The target is a cell wall hydrolase from Syntrophorhabdus sp. PtaB.Bin047: MPRRPAECFMKLDDTQLLALCIYGETGKRPVTGPQLGIAWCVMNRLKVLNQRVGEVTLRSVVLSSRQFPCFKEGNPNRLGLMAIACGWDKAFQRNKHLRECYRIAEGVMNGDLPDNVSGAIHYRRSKDQAPWPEAKELVAVIGDYEFYA

The starting design is a 70-residue minibinder: MDEEARRQLRELLERLRRGDDAVPIRYDAGGVLKENADDPELARKLREVARAWSDIDEDRAAEVLEEAIR

Modelled complex:
Amino acid sequence: MPRRPAECFMKLDDTQLLALCIYGETGKRPVTGPQLGIAWCVMNRLKVLNQRVGEVTLRSVVLSSRQFPCFKEGNPNRLGLMAIACGWDKAFQRNKHLRECYRIAEGVMNGDLPDNVSGAIHYRRSKDQAPWPEAKELVAVIGDYEFYA
Amino acid sequence: MDEEARRQLRELLERLRRGDDAVPIRYDAGGVLKENADDPELARKLREVARAWSDIDEDRAAEVLEEAIR
């Protein structure tokens, strides 16, 4: 049975949610390049899906099942993400890494930060081996991350 | 409905039910919609599937897709 995301994730606005996605996917690696790339993958997915179908929401790109491991039940990091989501203002004041992820998310959504991954819609850590059928061209390598378009 | 479209929708439903990544499925569903814009009933159903996905209601998306295949 597919299931709906946790209520606290659903209450976040798009910028908060994108920031949380970047935070969860990069863990405690405060490296702007991969974080910017992941944020642009989300925005690029949103763009390509909207061109085909329209009315696609950022939250549905981020929170759909199996899209980002950090939101999956059973992932030990999920509880920490829920704590951030449920207590955002406190987490934001106390967590420098979260603030940096938010700055990146905000800059991507406002168009202030450039797409460093050339329209990529898929990424993986270099040791993983699961490209999407639609994303077959390696377009950027940033740190431990490979980005595909 | 065109039989090719019906076959494509069956494949999409199978991918969805086995838990494959949703972004490629949604992308391909958009392709079926685009290829079949002249079938207003199919187009309406596929837009309903897209709305269900945007609401993160994957059960509803699968249900509407199954109805379209009938």
């Amino acid at each position: 049975m597919p299931r709906r995301p946790a209520e606290c994730f659903m209450k976040l606005d798009d910028t908060q949610l994108l920031a949380l996605c970047i935070y969860g996917e990069t863990g405690k690696r405060p490296v702007t390049g991969p974080q910017l790339g992941i944020a642009w993958c989300v925005m690029n997915r949103l763009k390509v899906l909207n061109q085909r179908v329209g009315e696609v929401t950022l939250r549905s790109v981020v929170l759909s099942s199996r899209q980002f491991p950090c939101f999956k039940e059973g992932n030990p990091n999920r509880l920490g993400l829920m704590a951030i989501a449920c207590g955002w203002d406190k987490a934001f004041q106390r967590n420098k890494h979260l603030r940096e992820c938010y700055r990146i998310a905000e800059g991507v959504m406002n168009g202030d930060l450039p797409d460093n991954v050339s329209g990529a819609i898929h990424y993986r850590r270099s040791k993983d081996q699961a490209p999407w059928p639609e994303a077959k061209e390696l377009v950027a390598v940033i740190g431990d991350y490979e980005f595909y378009a | 409905m065109d039989e090719e479209a019906r076959r494509q929708l069956r494949e999409l439903l199978e991918r969805l039910r086995r838990g494959d990544d949703a972004v490629p499925i949604r992308y391909d569903a958009g392709g079926v919609l685009k290829e079949n814009a002249d079938d207003p009933e199919l187009a309406r159903k596929l837009r309903e599937v897209a709305r269900a996905w945007s609401d993160i209601d994957e059960d509803r998306a699968a249900e509407v897709l199954e109805e379209a295949i009938r």

The site spans the target's N-terminal stretch (M1 to M10), a helical face from R45 to V53, the loops and helix from G54 to Q67, and strand residue I121, with W132 and E134 nearby. All structures and outcomes here are computed, not measured. Each step makes replacements in the incumbent, the best binder so far.

Step 1. Is predicted binding gained or reduced with D57->Q, E58->Y and D59->L?

Result: Greatly reduced. The binder's loop residue D57 forms a salt bridge with target R4, and E58, in helix 4, hydrogen-bonds to target S65; D59 only grazes the target. Removing these acids may cost polar anchors, but the variant cannot be placed reliably, so its contacts are unknown.

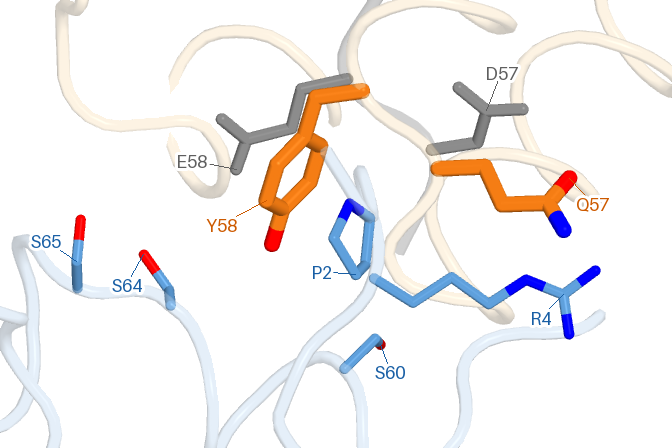
E58->Y and D57->Q near target P2, R4 and S65, with old side chains gray, new ones orange and target residues blue. Dashes in these pictures mark polar contacts in a single prediction; the discussion ignores those that don't recur across predictions.

Step 2. Rate D21->N, I56->V and E58->H: helps, hurts or neutral?

Result: Hurts, as predicted, and the pose is uncertain. Binder D21 hydrogen-bonds to target W132, while loop residue I56 nestles among target P5, M10, R59, S60 and L63. Valine, a carbon shorter, may underfill that pocket, though any of the replacements could be responsible.

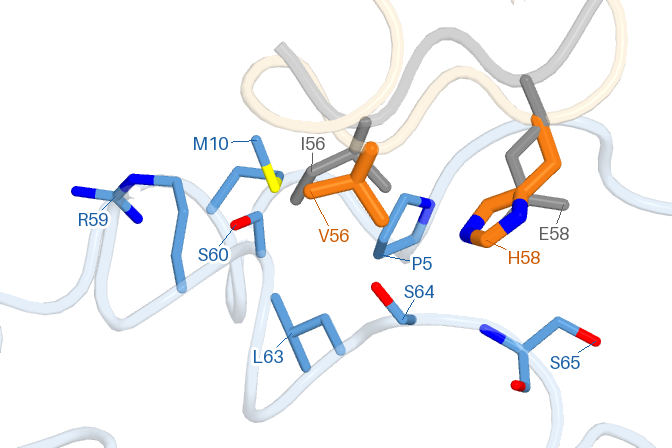
I56->V and E58->H beside target P5, M10, L63 and S65.

Step 3. If I introduce R26->Y, S54->T and E58->M, does predicted binding go down?

Result: Yes, it drops. Binder R26, in helix 2, lies against target L49 and hydrogen-bonds to S60. Binder S54, in helix 3, bonds to target E55 and T57. Tyrosine may be unable to mimic arginine's flexible reach, but no dependable pose is available to check.

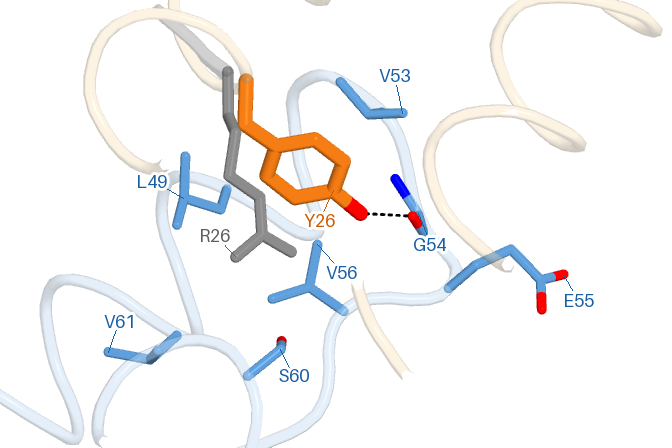
R26->Y beside target L49, V56 and S60.

Step 4. I need a binder at least as good as the incumbent. Does Y27->H with D57->E and E58->D clear that bar?

Result: No, the prediction falls far short, with no settled pose. Binder Y27, in helix 2, covers target V48 and hydrogen-bonds to R52; histidine offers less nonpolar surface. The acid swaps preserve charge but alter reach, which may also matter.

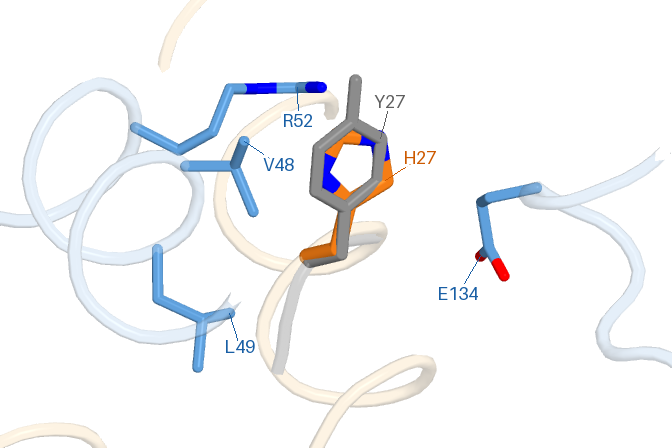
Y27->H, overlaid on the incumbent's pose, near target V48, L49 and R52.

Step 5. Do A22->F, Y27->F and E58->N leave affinity intact?

Result: No, predicted affinity drops sharply. Binder A22 skims target S64 and Q67, where a ring might be crowded, and F27 lacks tyrosine's hydrogen-bonding hydroxyl. The placement is too uncertain to test either idea.

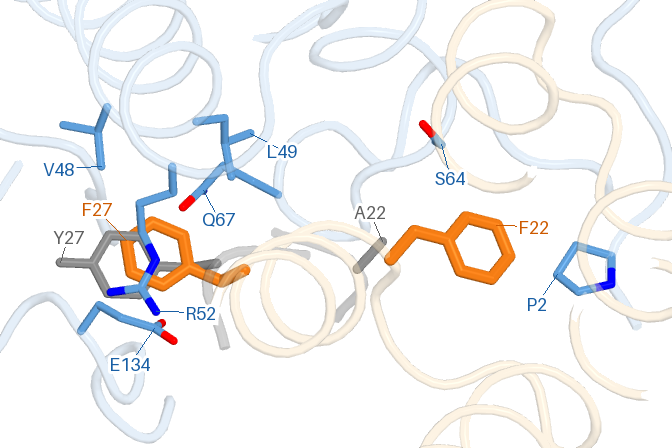
Y27->F and A22->F near target V48, R52, S64 and Q67.

Step 6. Is combining G19->Y, P24->Y and S54->Q harmful or helpful?

Result: Neither, in the prediction, so the incumbent stays. Binder Y19 trades a backbone hydrogen bond to target R66 for side-chain packing. Y24 reaches target I121 and H122, while contacts with W132 disappear. Q54 keeps bonds to target E55 and T57 and adds S60. Gains and losses seem to cancel.

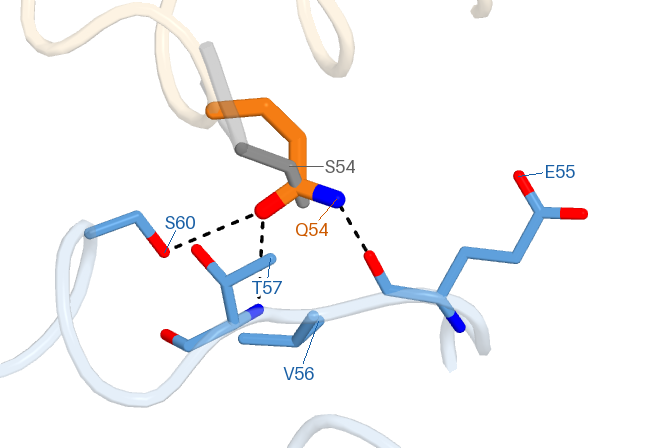
S54->Q among target E55, V56, T57 and S60.

Step 7. Is predicted binding gained or reduced with I56->W, E58->T and D59->M?

Result: Much reduced, and the binder finds no clear position. Tryptophan may overfill the pocket that I56 occupies between target M10 and L63, although the accompanying loss of acids clouds that inference.

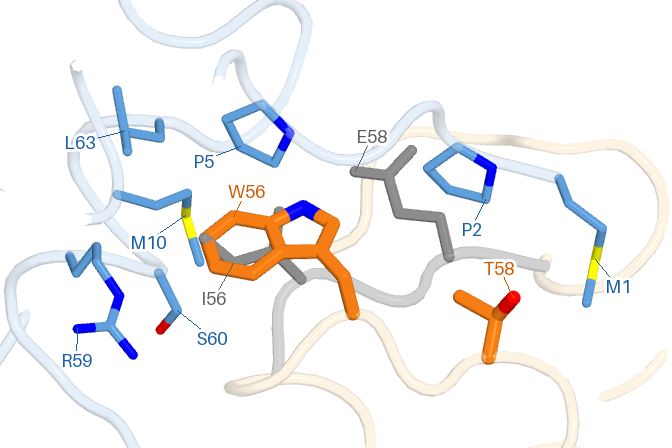
I56->W and E58->T near target P2, P5, M10 and L63.

Step 8. Rate R26->K, Y27->K and D59->N: helps, hurts or neutral?

Result: Hurts badly, by prediction, leaving no trustworthy pose. Lysine at binder position 26 has fewer hydrogen-bond donors for target S60. At 27 it replaces a ring with a positive charge near target R52, a plausible source of repulsion.

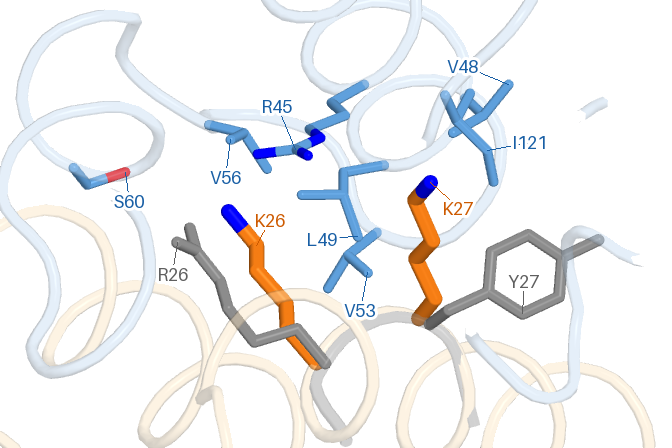
R26->K and Y27->K, overlaid on the incumbent's pose, near target V48, L49 and S60.

Step 9. If I introduce P24->A, does predicted binding go down?

Result: No, it goes up, and this becomes the incumbent. Binder P24 rests on target W132 and E134, whereas A24 makes no lasting contact. Binder D21 and V23 also leave W132, and an unfavorable pairing of binder D28 with target E134 gives way to one of binder K34 with target R52. These contacts hardly explain the gain; alanine may simply suit helix 2 better.

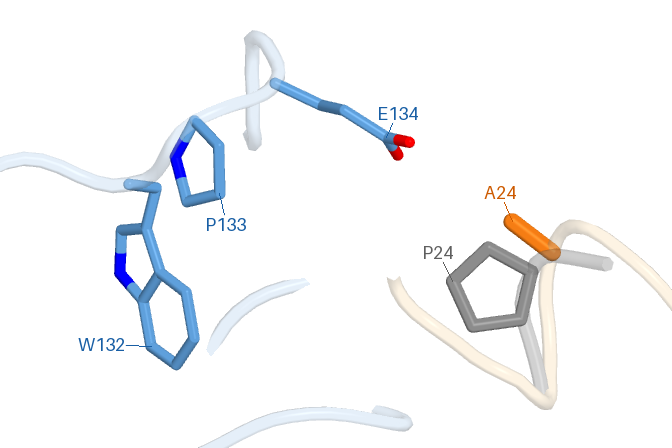
P24->A beside target W132, P133 and E134.

Step 10. Does G30->A with S54->T and D59->E at least match the incumbent?

Result: No, it is predicted to fall well short, with its placement unresolved. Binder G30 brushes target R52 and V53, perhaps leaving no room for a methyl group. Branched T54 could disturb the bonds to target E55 and T57, but again it is not tested alone.

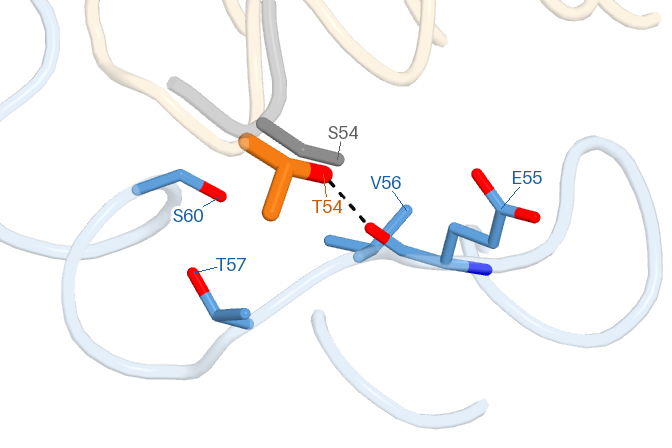
S54->T near target E55, T57 and S60.

Step 11. Do V23->F, Y27->W and K34->R leave affinity intact?

Result: Predicted affinity actually increases, and all three carry forward. Binder F23 keeps valine's contacts with target R45 and L49 and adds V48 and I121. W27 extends tyrosine's coverage to target L49, and its backbone hydrogen-bonds to R52. R34 remains near the like-charged target R52. Larger rings plausibly cover this nonpolar patch better, though the credit is shared.

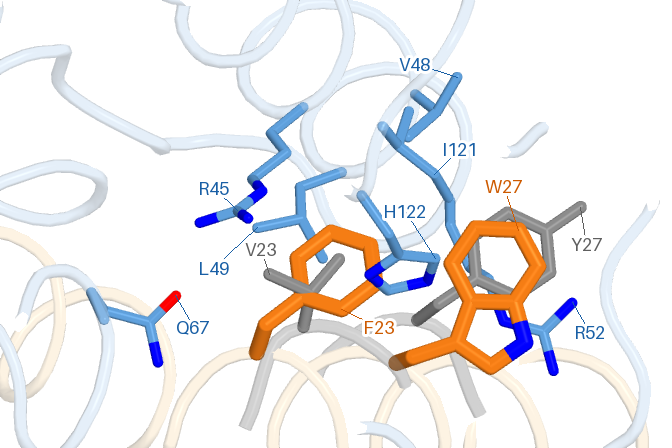
V23->F and Y27->W against target R45, V48, L49, R52 and I121.

Step 12. Is combining L16->V, F23->Y and D57->E harmful or helpful?

Result: Very harmful, the prediction suggests, and the pose becomes doubtful. Y23 could push a hydroxyl into the greasy patch around target V48 and I121, while E57 lengthens the partner of target R4. Binder L16, in helix 1, has only glancing contact with target P2.

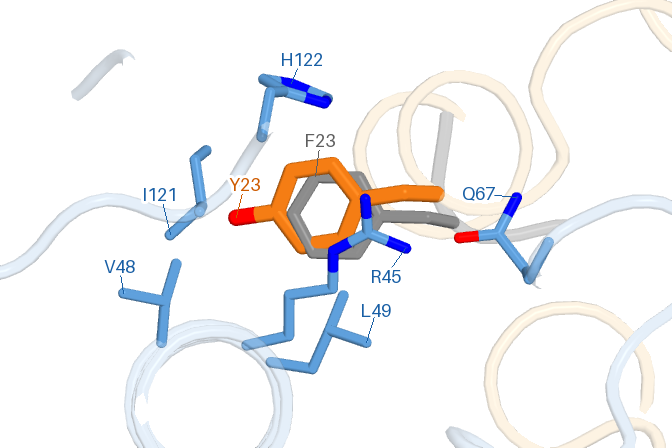
F23->Y near target V48, L49 and I121.

Step 13. Is predicted binding gained or reduced with D21->F, A22->G and R26->Q?

Result: Strongly reduced. Binder F21 gives up a hydrogen bond to target Q67 for contacts with S64 and S65. G22 loses alanine's packing there and its backbone bond to S65. Q26 still touches target L49 but loses V56 and the bonds to S60. The combined losses probably outweigh what the ring adds.

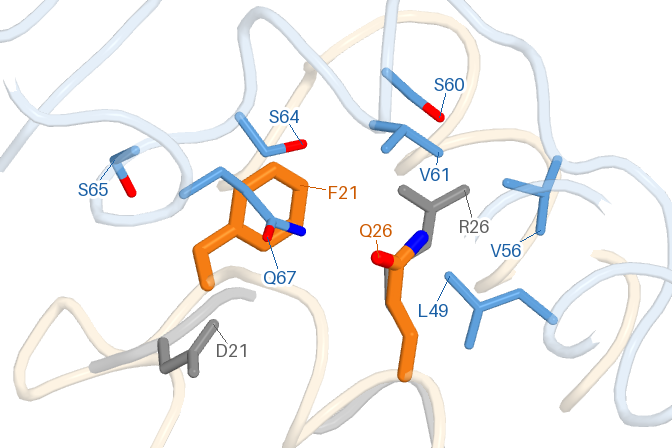
R26->Q and D21->F near target L49, S60, S64 and Q67.

Step 14. Rate V49->A: helps, hurts or neutral?

Result: Neutral, as modelled, and it is not kept. Neither side chain at this position in binder helix 3 engages the target steadily, which fits the lack of change.

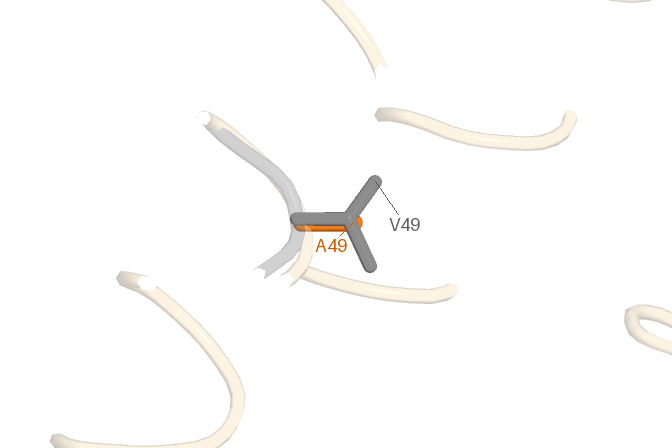
V49->A, with no target residue close enough to be drawn.

Step 15. If I introduce S54->F, does predicted binding go down?

Result: Yes, it drops steeply. Binder F54 leans on target T57 but loses the hydrogen bonds to both E55 and T57. Since flexible glutamine retains them in step 6, the trouble is probably rigid, nonpolar bulk rather than length alone.

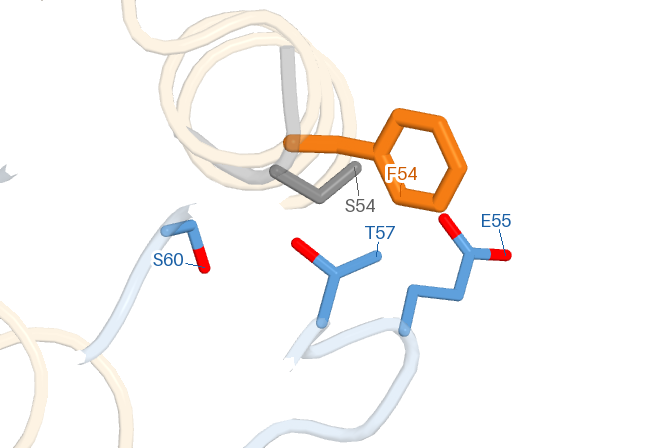
S54->F beside target E55, T57 and S60.

Step 16. Does A22->V with A50->L and D55->I at least match the incumbent?

Result: Yes, it roughly matches it in the prediction, without displacing it. Binder L50 settles against target V53, and the backbone of I55 bonds to target R4. However, V22 loses target S65, and binder R26 and S54 lose bonds to the target backbone, apparently an even trade.

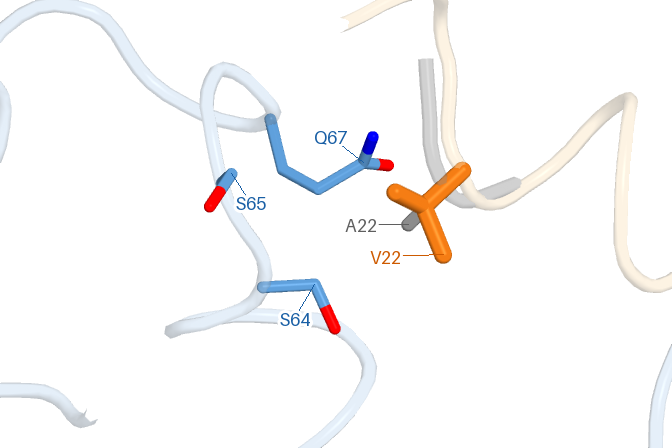
A22->V near target S64, S65 and Q67.

Step 17. Do L9->A, S54->A and E58->L leave affinity intact?

Result: Predicted affinity rises, giving a new incumbent. Binder position 9 stays out of contact. A54 loses the bond to target E55 but keeps its backbone bond to T57. L58 retains contact with target P2 while dropping the bonds to S65. Binder D21 switches from target Q67 to S65, binder R17 engages target M1, and binder A22 and R26 each lose a bond to the target backbone. No replacement is isolated, but E58's hydrogen bonds are evidently dispensable here, so their loss need not explain the earlier setbacks.

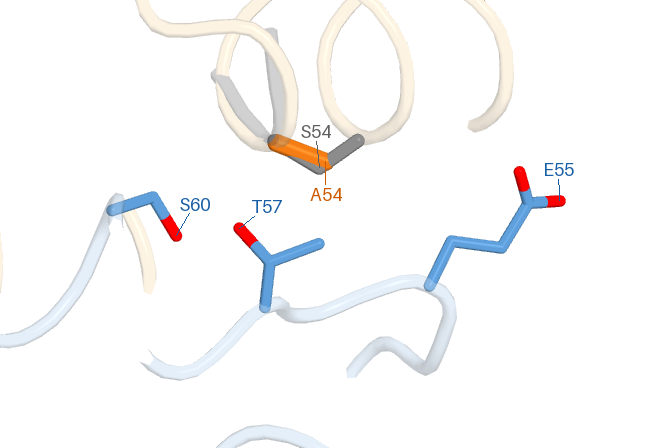
S54->A beside target E55, T57 and S60.

The best design overall carries L9->A, V23->F, P24->A, Y27->W, K34->R, S54->A and E58->L. It has a confidently modelled interface and is predicted to bind far better than the start: MDEEARRQARELLERLRRGDDAFAIRWDAGGVLRENADDPELARKLREVARAWADIDLDRAAEVLEEAIR

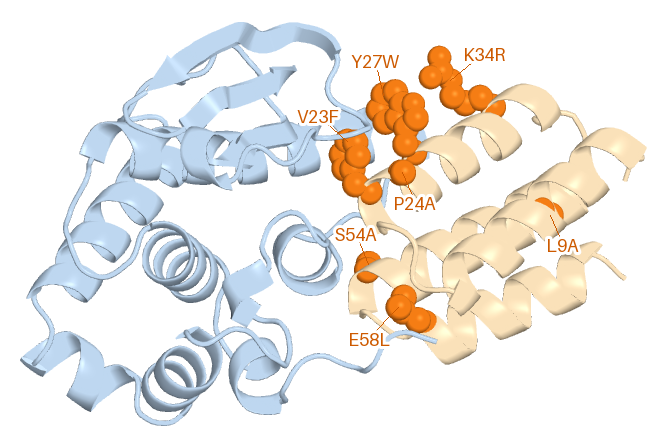
The final complex, with the target pale blue, the binder pale orange and side chains that differ from the start as orange spheres.

The predictions favor large aromatic side chains at binder positions 23 and 27, phenylalanine and tryptophan, over the target's V48 and L49 patch. They favor arginine at 26 to span target L49 and S60, and isoleucine at 56 for the pocket by target M10 and L63. Around this core, the favored binder keeps D21 and A22 at target S64 to R66, R51 paired with target E55, L58 against target P2, and alanine at 24 and 54.

The clearest thing to avoid is phenylalanine at 54. Resizing I56, replacing R26 or D57, and putting tyrosine at 23 or a smaller residue at 27 also accompany predicted losses, but only in combinations, so those warnings are less certain.